# Side-chain changes in a minibinder against dCTP deaminase

A phenylalanine on a strand near the N terminus of dCTP deaminase marked one end of the binding site, where a methionine, a leucine and a proline of the starting 81-residue minibinder gathered around its ring.

Target sequence: MLNYTFCGGQWNGGTTVILNDKQIDKLAREGMIEPYTDHLVREEGGQKIISYGLSSFGYDLRIANEFYIFSNVCGSAVVDPKDFPEEAMVKRVVQPHEAIIIPPNTYVLGRSVEYMRIPEDVMTVCIGKSTYARCGIIVNVTPLEAGWEGHVTIEISNSTPLPAKVYAYEGILQVLFFKGERPAVTYADRKGKYQETIGVVFARV

Starting binder: GDVEVEESVEFDEDGNPVEIEIVFRFRNTPEMKGRAANILVERMLRVLAEYNLDPRDRNITVQEYDLDDGRSSFVLQIIRR

Computed backbone of the complex, before any changes:
């Protein structure tokens, strides 16, 4: 699984401009982000949350409440990228705004609450939010290619020697969106790259 | 204001990049964050082209950090798989 976040295919050096909140709002209402929240949410039910929703120059996605964690009980299971042992991953579902506990030096998989539909002329950059980054929690995101749609698979690593919390249905990463002019020829080759993703996607060869 | 950019590259024995790290520092305002993001994308594309790297063969991540001096940073990492 590749971990990059910009528009699929080649970017031929045309002018690239970040989209602001008004431009993101327009695209989101046309289906780019579903469900869509048109403002930044910092509180729910009287409790502070890790923010999600629309900001001035980006959109904060939420992590859903469905997680997959490697089992700490080690039989003969080995993580092999050529034959991924899905049976070694334990599914954990938590309540909204509850935290999954990520053990030290452990990797978990989750997915965005939002279903994304990236326009063919939009490039994205995904940024791990400072709230988690400051805590040594590293967020990696599968590629969001131009014309791609699906729930975003979110790879979360606890790089600290301490257990770490990730809060379900709260902000996890920020997406920045960019538009630019590109030659039509380089864009024409995109039909075979389109994917629809509903759940968490495990590593594949 | 200005966006401060620091770049470092780690090479293997054959002179091929193993890790590229670029840090962008900027005042923590929406305007400066937008400007820093534009510079980040431009620099990322230039670095991939300069070293003739296929982004599909790299782990490319960006993390944002709030700094103690009222600034923020983006840390872009391009790491060989």
């Amino acid at each position: 699984m590749l971990n990059y976040t910009f528009c699929g295919g080649q970017w031929n050096g045309g002018t690239t401009v970040i989209l602001n909140d008004k431009q993101i709002d327009k695209l989101a209402r046309e289906g780019m982000i579903e469900p869509y929240t048109d403002h930044l949410v910092r509180e729910e039910g009287g409790q502070k949350i890790i923010s999600y929703g629309l900001s001035s120059f980006g959109y904060d996605l939420r992590i859903a409440n469905e997680f997959y964690i490697f089992s700490n009980v080690c039989g003969s299971a080995v993580v092999d990228p050529k034959d991924f042992p899905e049976e070694a991953m334990v599914k954990r579902v938590v309540q909204p705004h509850e935290a999954i506990i990520i053990p030290p030096n452990t990797y978990v998989l989750g997915r965005s609450v939002e279903y994304m539909r990236i326009p063919e002329d939009v490039m994205t950059v995904c940024i791990g939010k400072s709230t988690y980054a400051r805590c040594g929690i590293i967020v990696n995101v599968t590629p969001l290619e131009a014309g791609w749609e699906g729930h975003v698979t979110i790879e979360i690593s606890n790089s600290t020697p301490l257990p770490a919390k990730v809060y379900a249905y709260e902000g996890i990463l920020q997406v920045l969106f960019f538009k630019g002019e590109r030659p039509a020829v380089t864009y024409a080759d995109r039909k075979g790259k389109y994917q629809e993703t509903i759940g968490v996607v495990f590593a594949r060869v | 204001g200005d966006v401060e950019v620091e770049e470092s590259v780690e090479f293997d024995e054959d002179g091929n990049p193993v890790e590229i790290e670029i840090v962008f520092r900027f005042r923590n305002t929406p305007e400066m964050k937008g400007r820093a993001a534009n510079i980040l994308v431009e620099r990322m594309l230039r670095v991939l082209a300069e070293y003739n790297l296929d982004p599909r063969d790299r782990n490319i991540t960006v993390q944002e950090y709030d700094l103690d001096d009222g600034r923020s940073s983006f840390v872009l990492q391009i790491i060989r798989r």

The binder's first helix lay across a largely hydrophobic surface that included target F6, M123 and F178, while its third strand made backbone hydrogen bonds with target G128. All structures and binding effects here came from computation, with none measured experimentally. Each design was made from and compared with the reference, meaning the best design up to that point. Residues belong to the binder unless marked as the target's.

## A37→E

The A37→E design ranked lower than the starting reference. In helix 1, A37 had rested against target F178, and with glutamate there the binder could not be placed reliably. Pressing a carboxylate against an aromatic surface probably cost hydration and offered little in return.

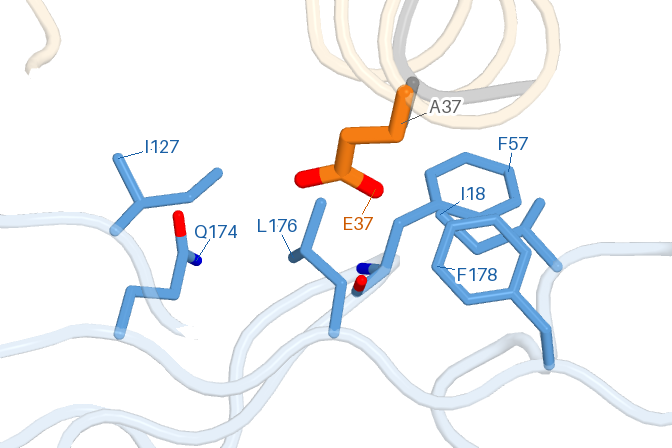
A37→E overlaid on the reference pose, with the old side chain gray, the new one orange, and target I18, F57, I127, Q174, L176 and F178 blue. Only one of the repeated predictions is pictured each time, with dashes for its possible hydrogen bonds; the description keeps to bonds found in a majority of the models.

## N38→Y + P55→W

Predicted affinity fell with N38→Y + P55→W. N38, in helix 1, had touched target I18 and hydrogen-bonded to its backbone, while the loop residue P55 had met target F6. The new binding geometry was uncertain. Either large ring might have crowded its site, but their effects could not be separated.

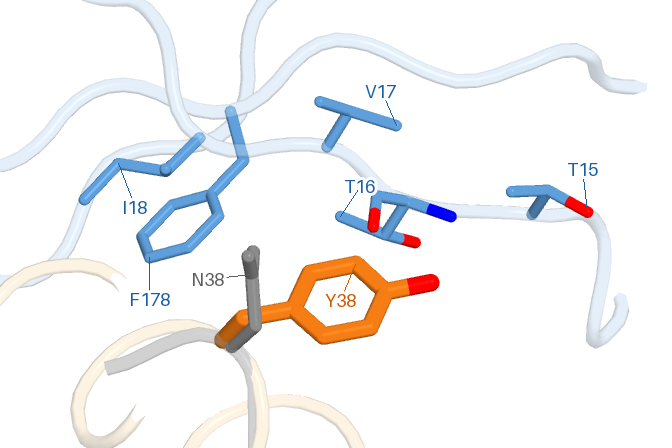
N38→Y superimposed on the reference pose beside target T15, T16, V17, I18 and F178.

## Y65→I

Y65→I was predicted to destabilize the complex. The tyrosine on strand 3 had lain against target A133, in a helix, and no dependable arrangement emerged without it. A shorter, branched isoleucine may have been unable to cover that small side chain as a flat ring did.

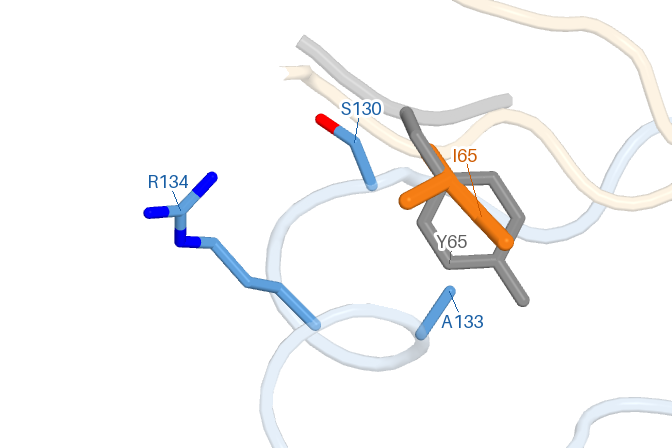
Y65→I near target S130, A133 and R134.

## A37→L + R56→S

Together, A37→L + R56→S ranked lower and left the binder's placement unresolved. R56, in a loop, had made no lasting target contact, whereas A37 had touched target F178. Since leucine is hydrophobic, limited room at position 37 could explain both this result and the glutamate one, although the loop change may have contributed.

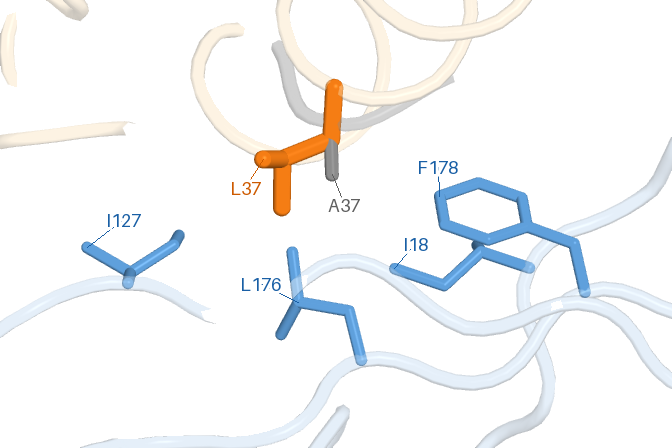
A37→L among target I18, I127, L176 and F178.

## F74→A

With F74→A, predicted affinity dropped. The ring had extended from strand 4 to target I127, and the alanine design gave no trustworthy complex. Trimming it to a methyl group plausibly left a gap over this hydrophobic part of the target.

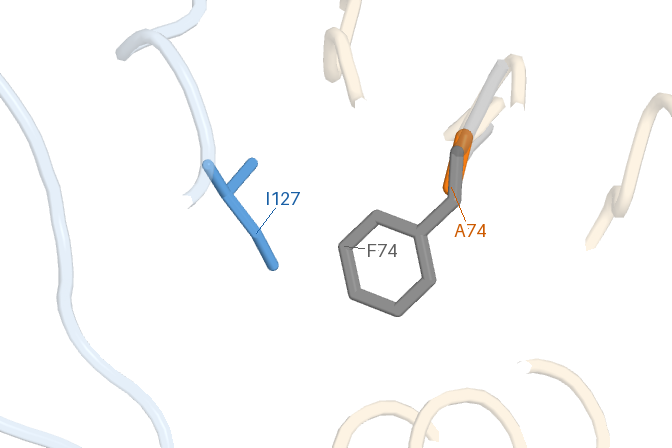
F74→A laid onto the reference pose, with target I127.

## A37→G + Q63→N

The design carrying A37→G + Q63→N ranked below the reference, and its docking was uncertain. Glycine removed the methyl group that had met target F178, and it generally makes helices less stable. On strand 3, asparagine may have been too short to keep the hydrogen bond from Q63 to the backbone of target V139. Either change could have been responsible.

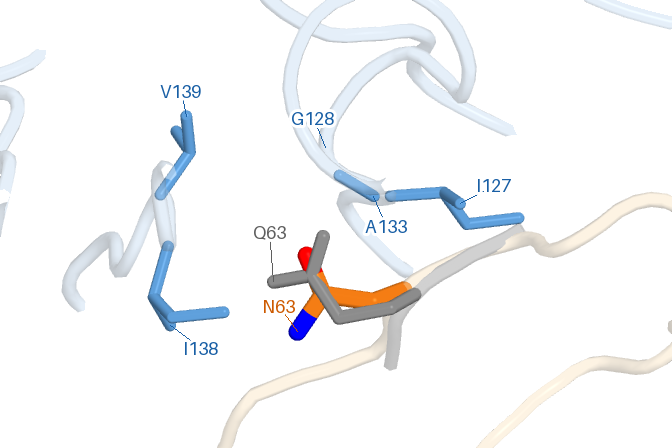
Q63→N beside target I127, G128, A133, I138 and V139.

## R58→A

R58→A left predicted affinity essentially unchanged. Neither side chain at this strand 3 position engaged the target consistently. A hydrogen bond from the backbone of D66 to target R134 disappeared without evident cost. The starting design remained the reference.

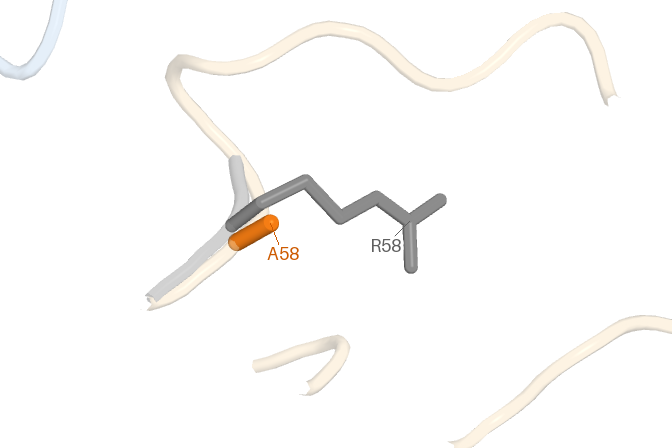
R58→A, with no target residue near enough to draw.

## N38→Q + V41→F

Predicted affinity rose sharply with N38→Q + V41→F, and this design became the reference. In helix 1, V41 had reached only target M123 and F178. F41 kept those partners and added target F6, W11, T16 and V125, apparently filling a hydrophobic hollow that valine had left partly empty.

Q38 retained the hydrogen bond to the backbone of target I18 and gained one to that of target T16, though it no longer packed against the isoleucine. Elsewhere, E64 gained a hydrogen bond to target Q174, and the backbone of D66 lost its bond to target R134. The ring's broad packing was an attractive explanation, but the gain belonged to the pair.

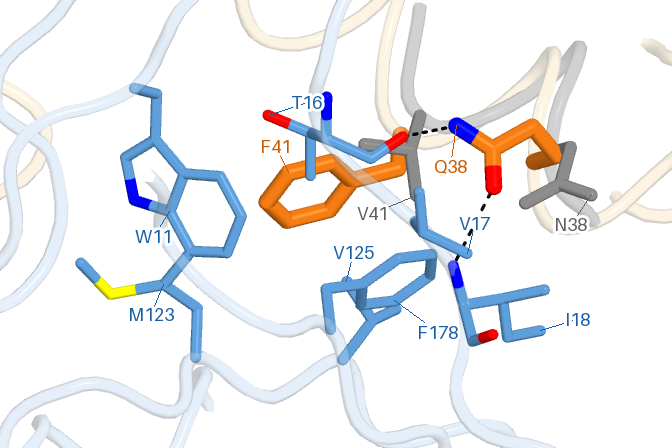
N38→Q + V41→F against target W11, T16, V17, I18, M123, V125 and F178.

## R46→V + Q63→H

R46→V + Q63→H ranked far below the new reference, with no well-defined binding mode. R46 had only grazed target Y4, while Q63 had packed against target I138 and bonded to the backbone of target V139. Histidine, like asparagine earlier, may have failed to reproduce glutamine's reach and geometry. Valine's poor fit to helical backbones could also have unsettled helix 1.

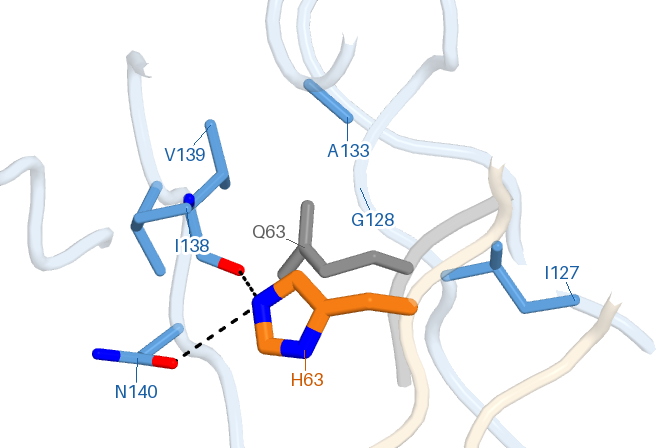
Q63→H with target I127, G128, A133, I138, V139 and N140.

## L40→E + F74→D

The pair L40→E + F74→D was predicted to destabilize the complex severely. L40 in helix 1 had brushed target V125, and F74 had covered target I127. The new contacts could not be established, but two carboxylates facing an aliphatic strand would be costly to bury and might also disturb the binder's own core.

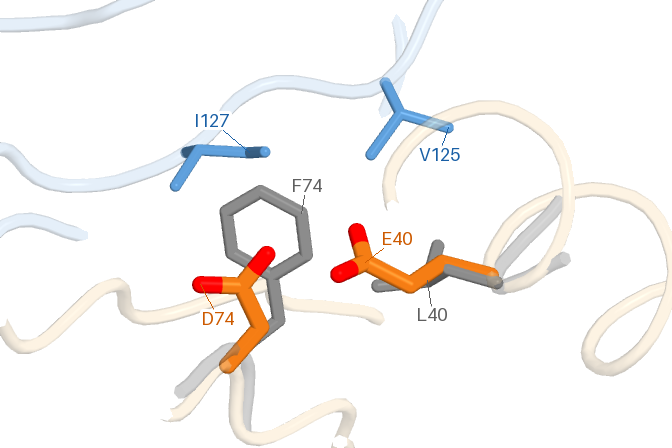
L40→E + F74→D overlaid on the reference pose near target V125 and I127.

## G34→S + L45→Y

Combining G34→S + L45→Y in helix 1 lowered predicted affinity. G34 had made glancing contact with target I18 and F57, and serine settled against the latter. L45 had nestled among target Y4, F6 and W11, whereas tyrosine merely skimmed target M123. The binder shifted, separating F41 and M44 from target F6 and A49 from target Y4. Tyrosine may have been too large for that aromatic corner, although it was never tested alone.

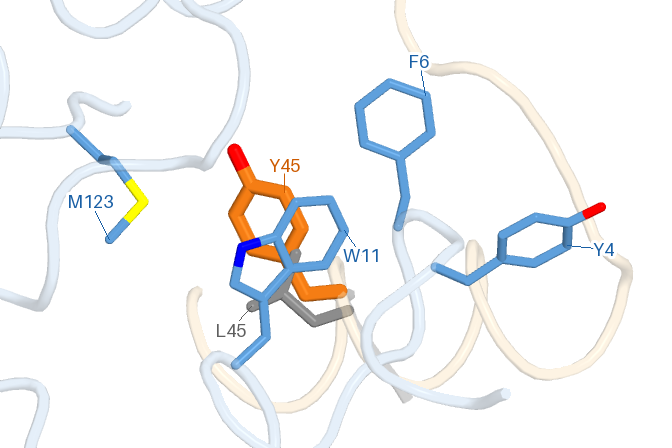
L45→Y near target Y4, F6, W11 and M123.

## F41→L + D66→S

The F41→L + D66→S design ranked far lower. Of the broad surface that F41 had covered, leucine retained only target F178. On strand 3, D66 had hydrogen-bonded to target S130, while serine made only marginal contact with target S130 and R134. Both the helix and the strand thus lost interactions, in keeping with a need for a large ring at position 41 but without proving it.

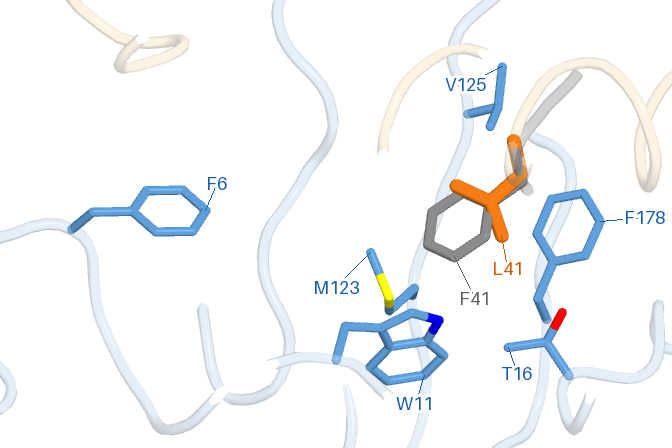
F41→L amid target F6, W11, T16, M123, V125 and F178.

## M44→V

On its own, M44→V brought a steep fall in predicted affinity. Methionine had stretched from helix 1 to target F6, but valine found no consistent partner. The binder moved, and both L45 and A49 lost target Y4. The long, flexible side chain therefore seemed to help seat this whole stretch of helix.

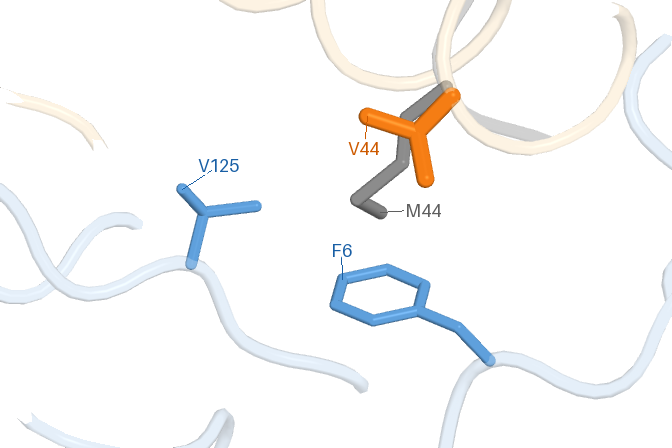
M44→V beside target F6 and V125.

## E6→D + Q38→E

E6→D + Q38→E ranked about level with the reference and was not carried forward. Binder position 6, on strand 1, had no persistent target contact in either form. E38 lost the hydrogen bond to target T16, but kept one to the backbone of target I18 and packed against that residue. This loop-facing position appeared to tolerate a charged side chain of glutamine's shape.

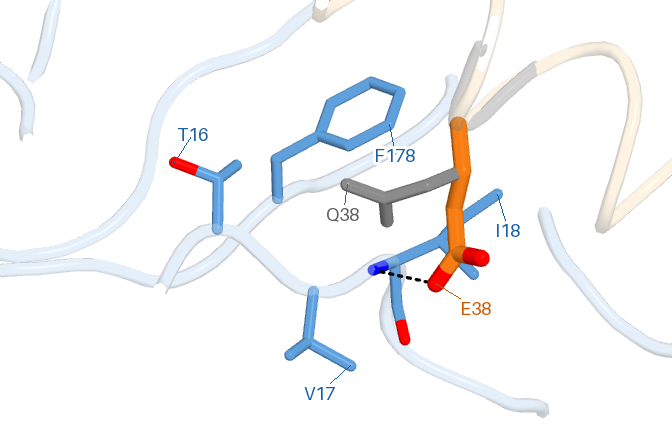
Q38→E alongside target T16, V17, I18 and F178.

## L40→I

L40→I was predicted to destabilize the complex greatly, and no reliable bound arrangement was found. The slight contact between L40 and target V125 did not explain so large an effect. Moving the branch point next to the backbone may have disrupted how helix 1 packed within the binder.

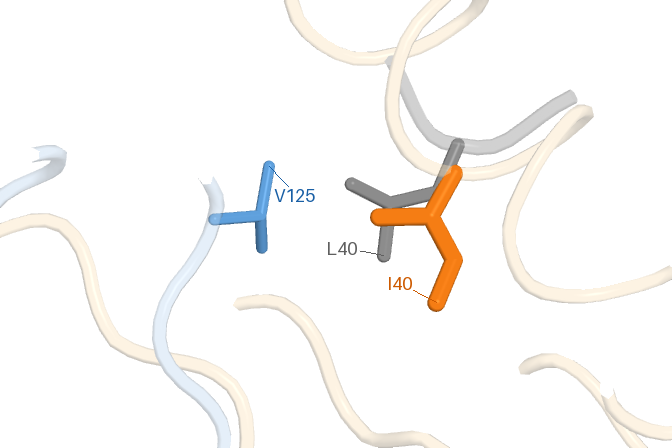
L40→I next to target V125.

## T61→N

The T61→N design ranked higher and became the reference. Threonine on strand 3 had simply leaned against target N140. Asparagine preserved that contact and added hydrogen bonds to target N140 and the backbone of target V139. Its amide, able both to donate and to accept, presumably reached polar groups that the shorter threonine had missed.

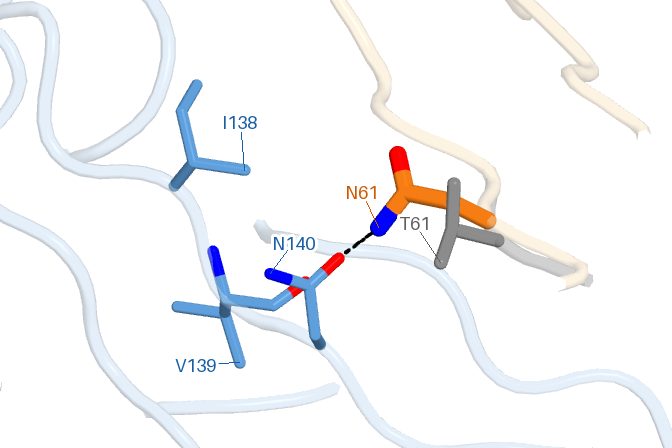
T61→N with target I138, V139 and N140.

## N28→R

N28→R was predicted to stabilize the complex and was kept. Neither residue at this loop position held a sustained target contact, and the differences appeared on strand 3. There E64 gained a backbone-to-backbone hydrogen bond with target S130, while D66 exchanged its earlier bond to that serine for one through its own backbone, along with packing. The effect was probably indirect, and the contacts did not reveal how it arose.

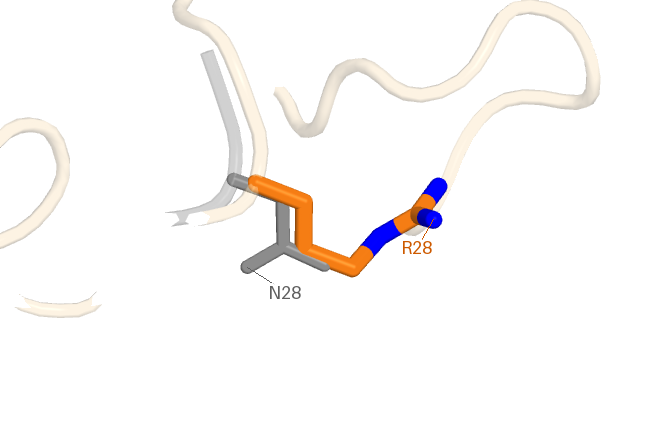
N28→R, with no target residue within drawing range.

## The final design

The best design carried N28→R + N38→Q + V41→F + T61→N. It ranked far higher than the start, and its interface was predicted with confidence.

Final binder: GDVEVEESVEFDEDGNPVEIEIVFRFRRTPEMKGRAAQILFERMLRVLAEYNLDPRDRNINVQEYDLDDGRSSFVLQIIRR

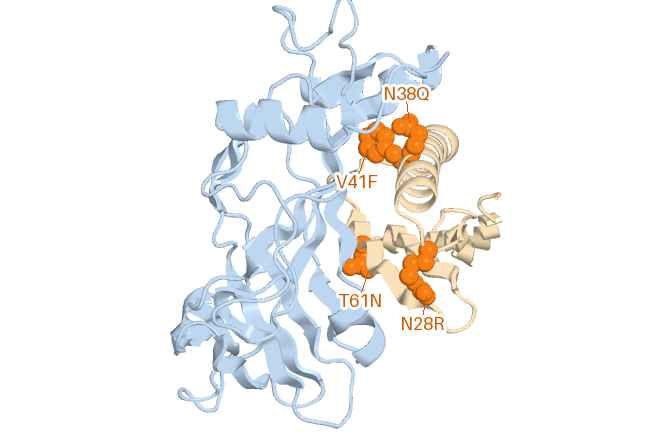
The whole final complex, with the target pale blue, the binder pale orange and the side chains that differ from the start as orange spheres.

## What this target wants from a binder

The predictions favored a hydrophobic helix face fitted around target F6. Phenylalanine at position 41 spanned that ring and target M123, V125 and F178, supported by a long methionine at 44, leucines at 45 and 48, and the loop proline at 55. Polar residues bordered this patch: K33 bonded to target Q174, and glutamine at 38 reached the backbone of target T16 and I18, with glutamate apparently tolerated.

They also favored a strand that paired with the target's backbone, V62 and E64 with target G128 and E64 with target S130. Amides suited the polar groups around target V139, with asparagine at 61 and glutamine at 63. Aromatic rings were preferred at 65, against target A133, and at 74, against target I127. Arginine at 28 helped for reasons that remained unclear.

The predictions argued against charge at 37, loss of the rings at 65 or 74, and the β-branched replacements tried at 40 and 44, so hydrophobicity was not enough without the matching shape. Paired changes gave less certain warnings against glycine or leucine at 37, bulky aromatics at 38, 45 or 55, acids at 40 or 74, and the replacements tried for F41, Q63 and D66.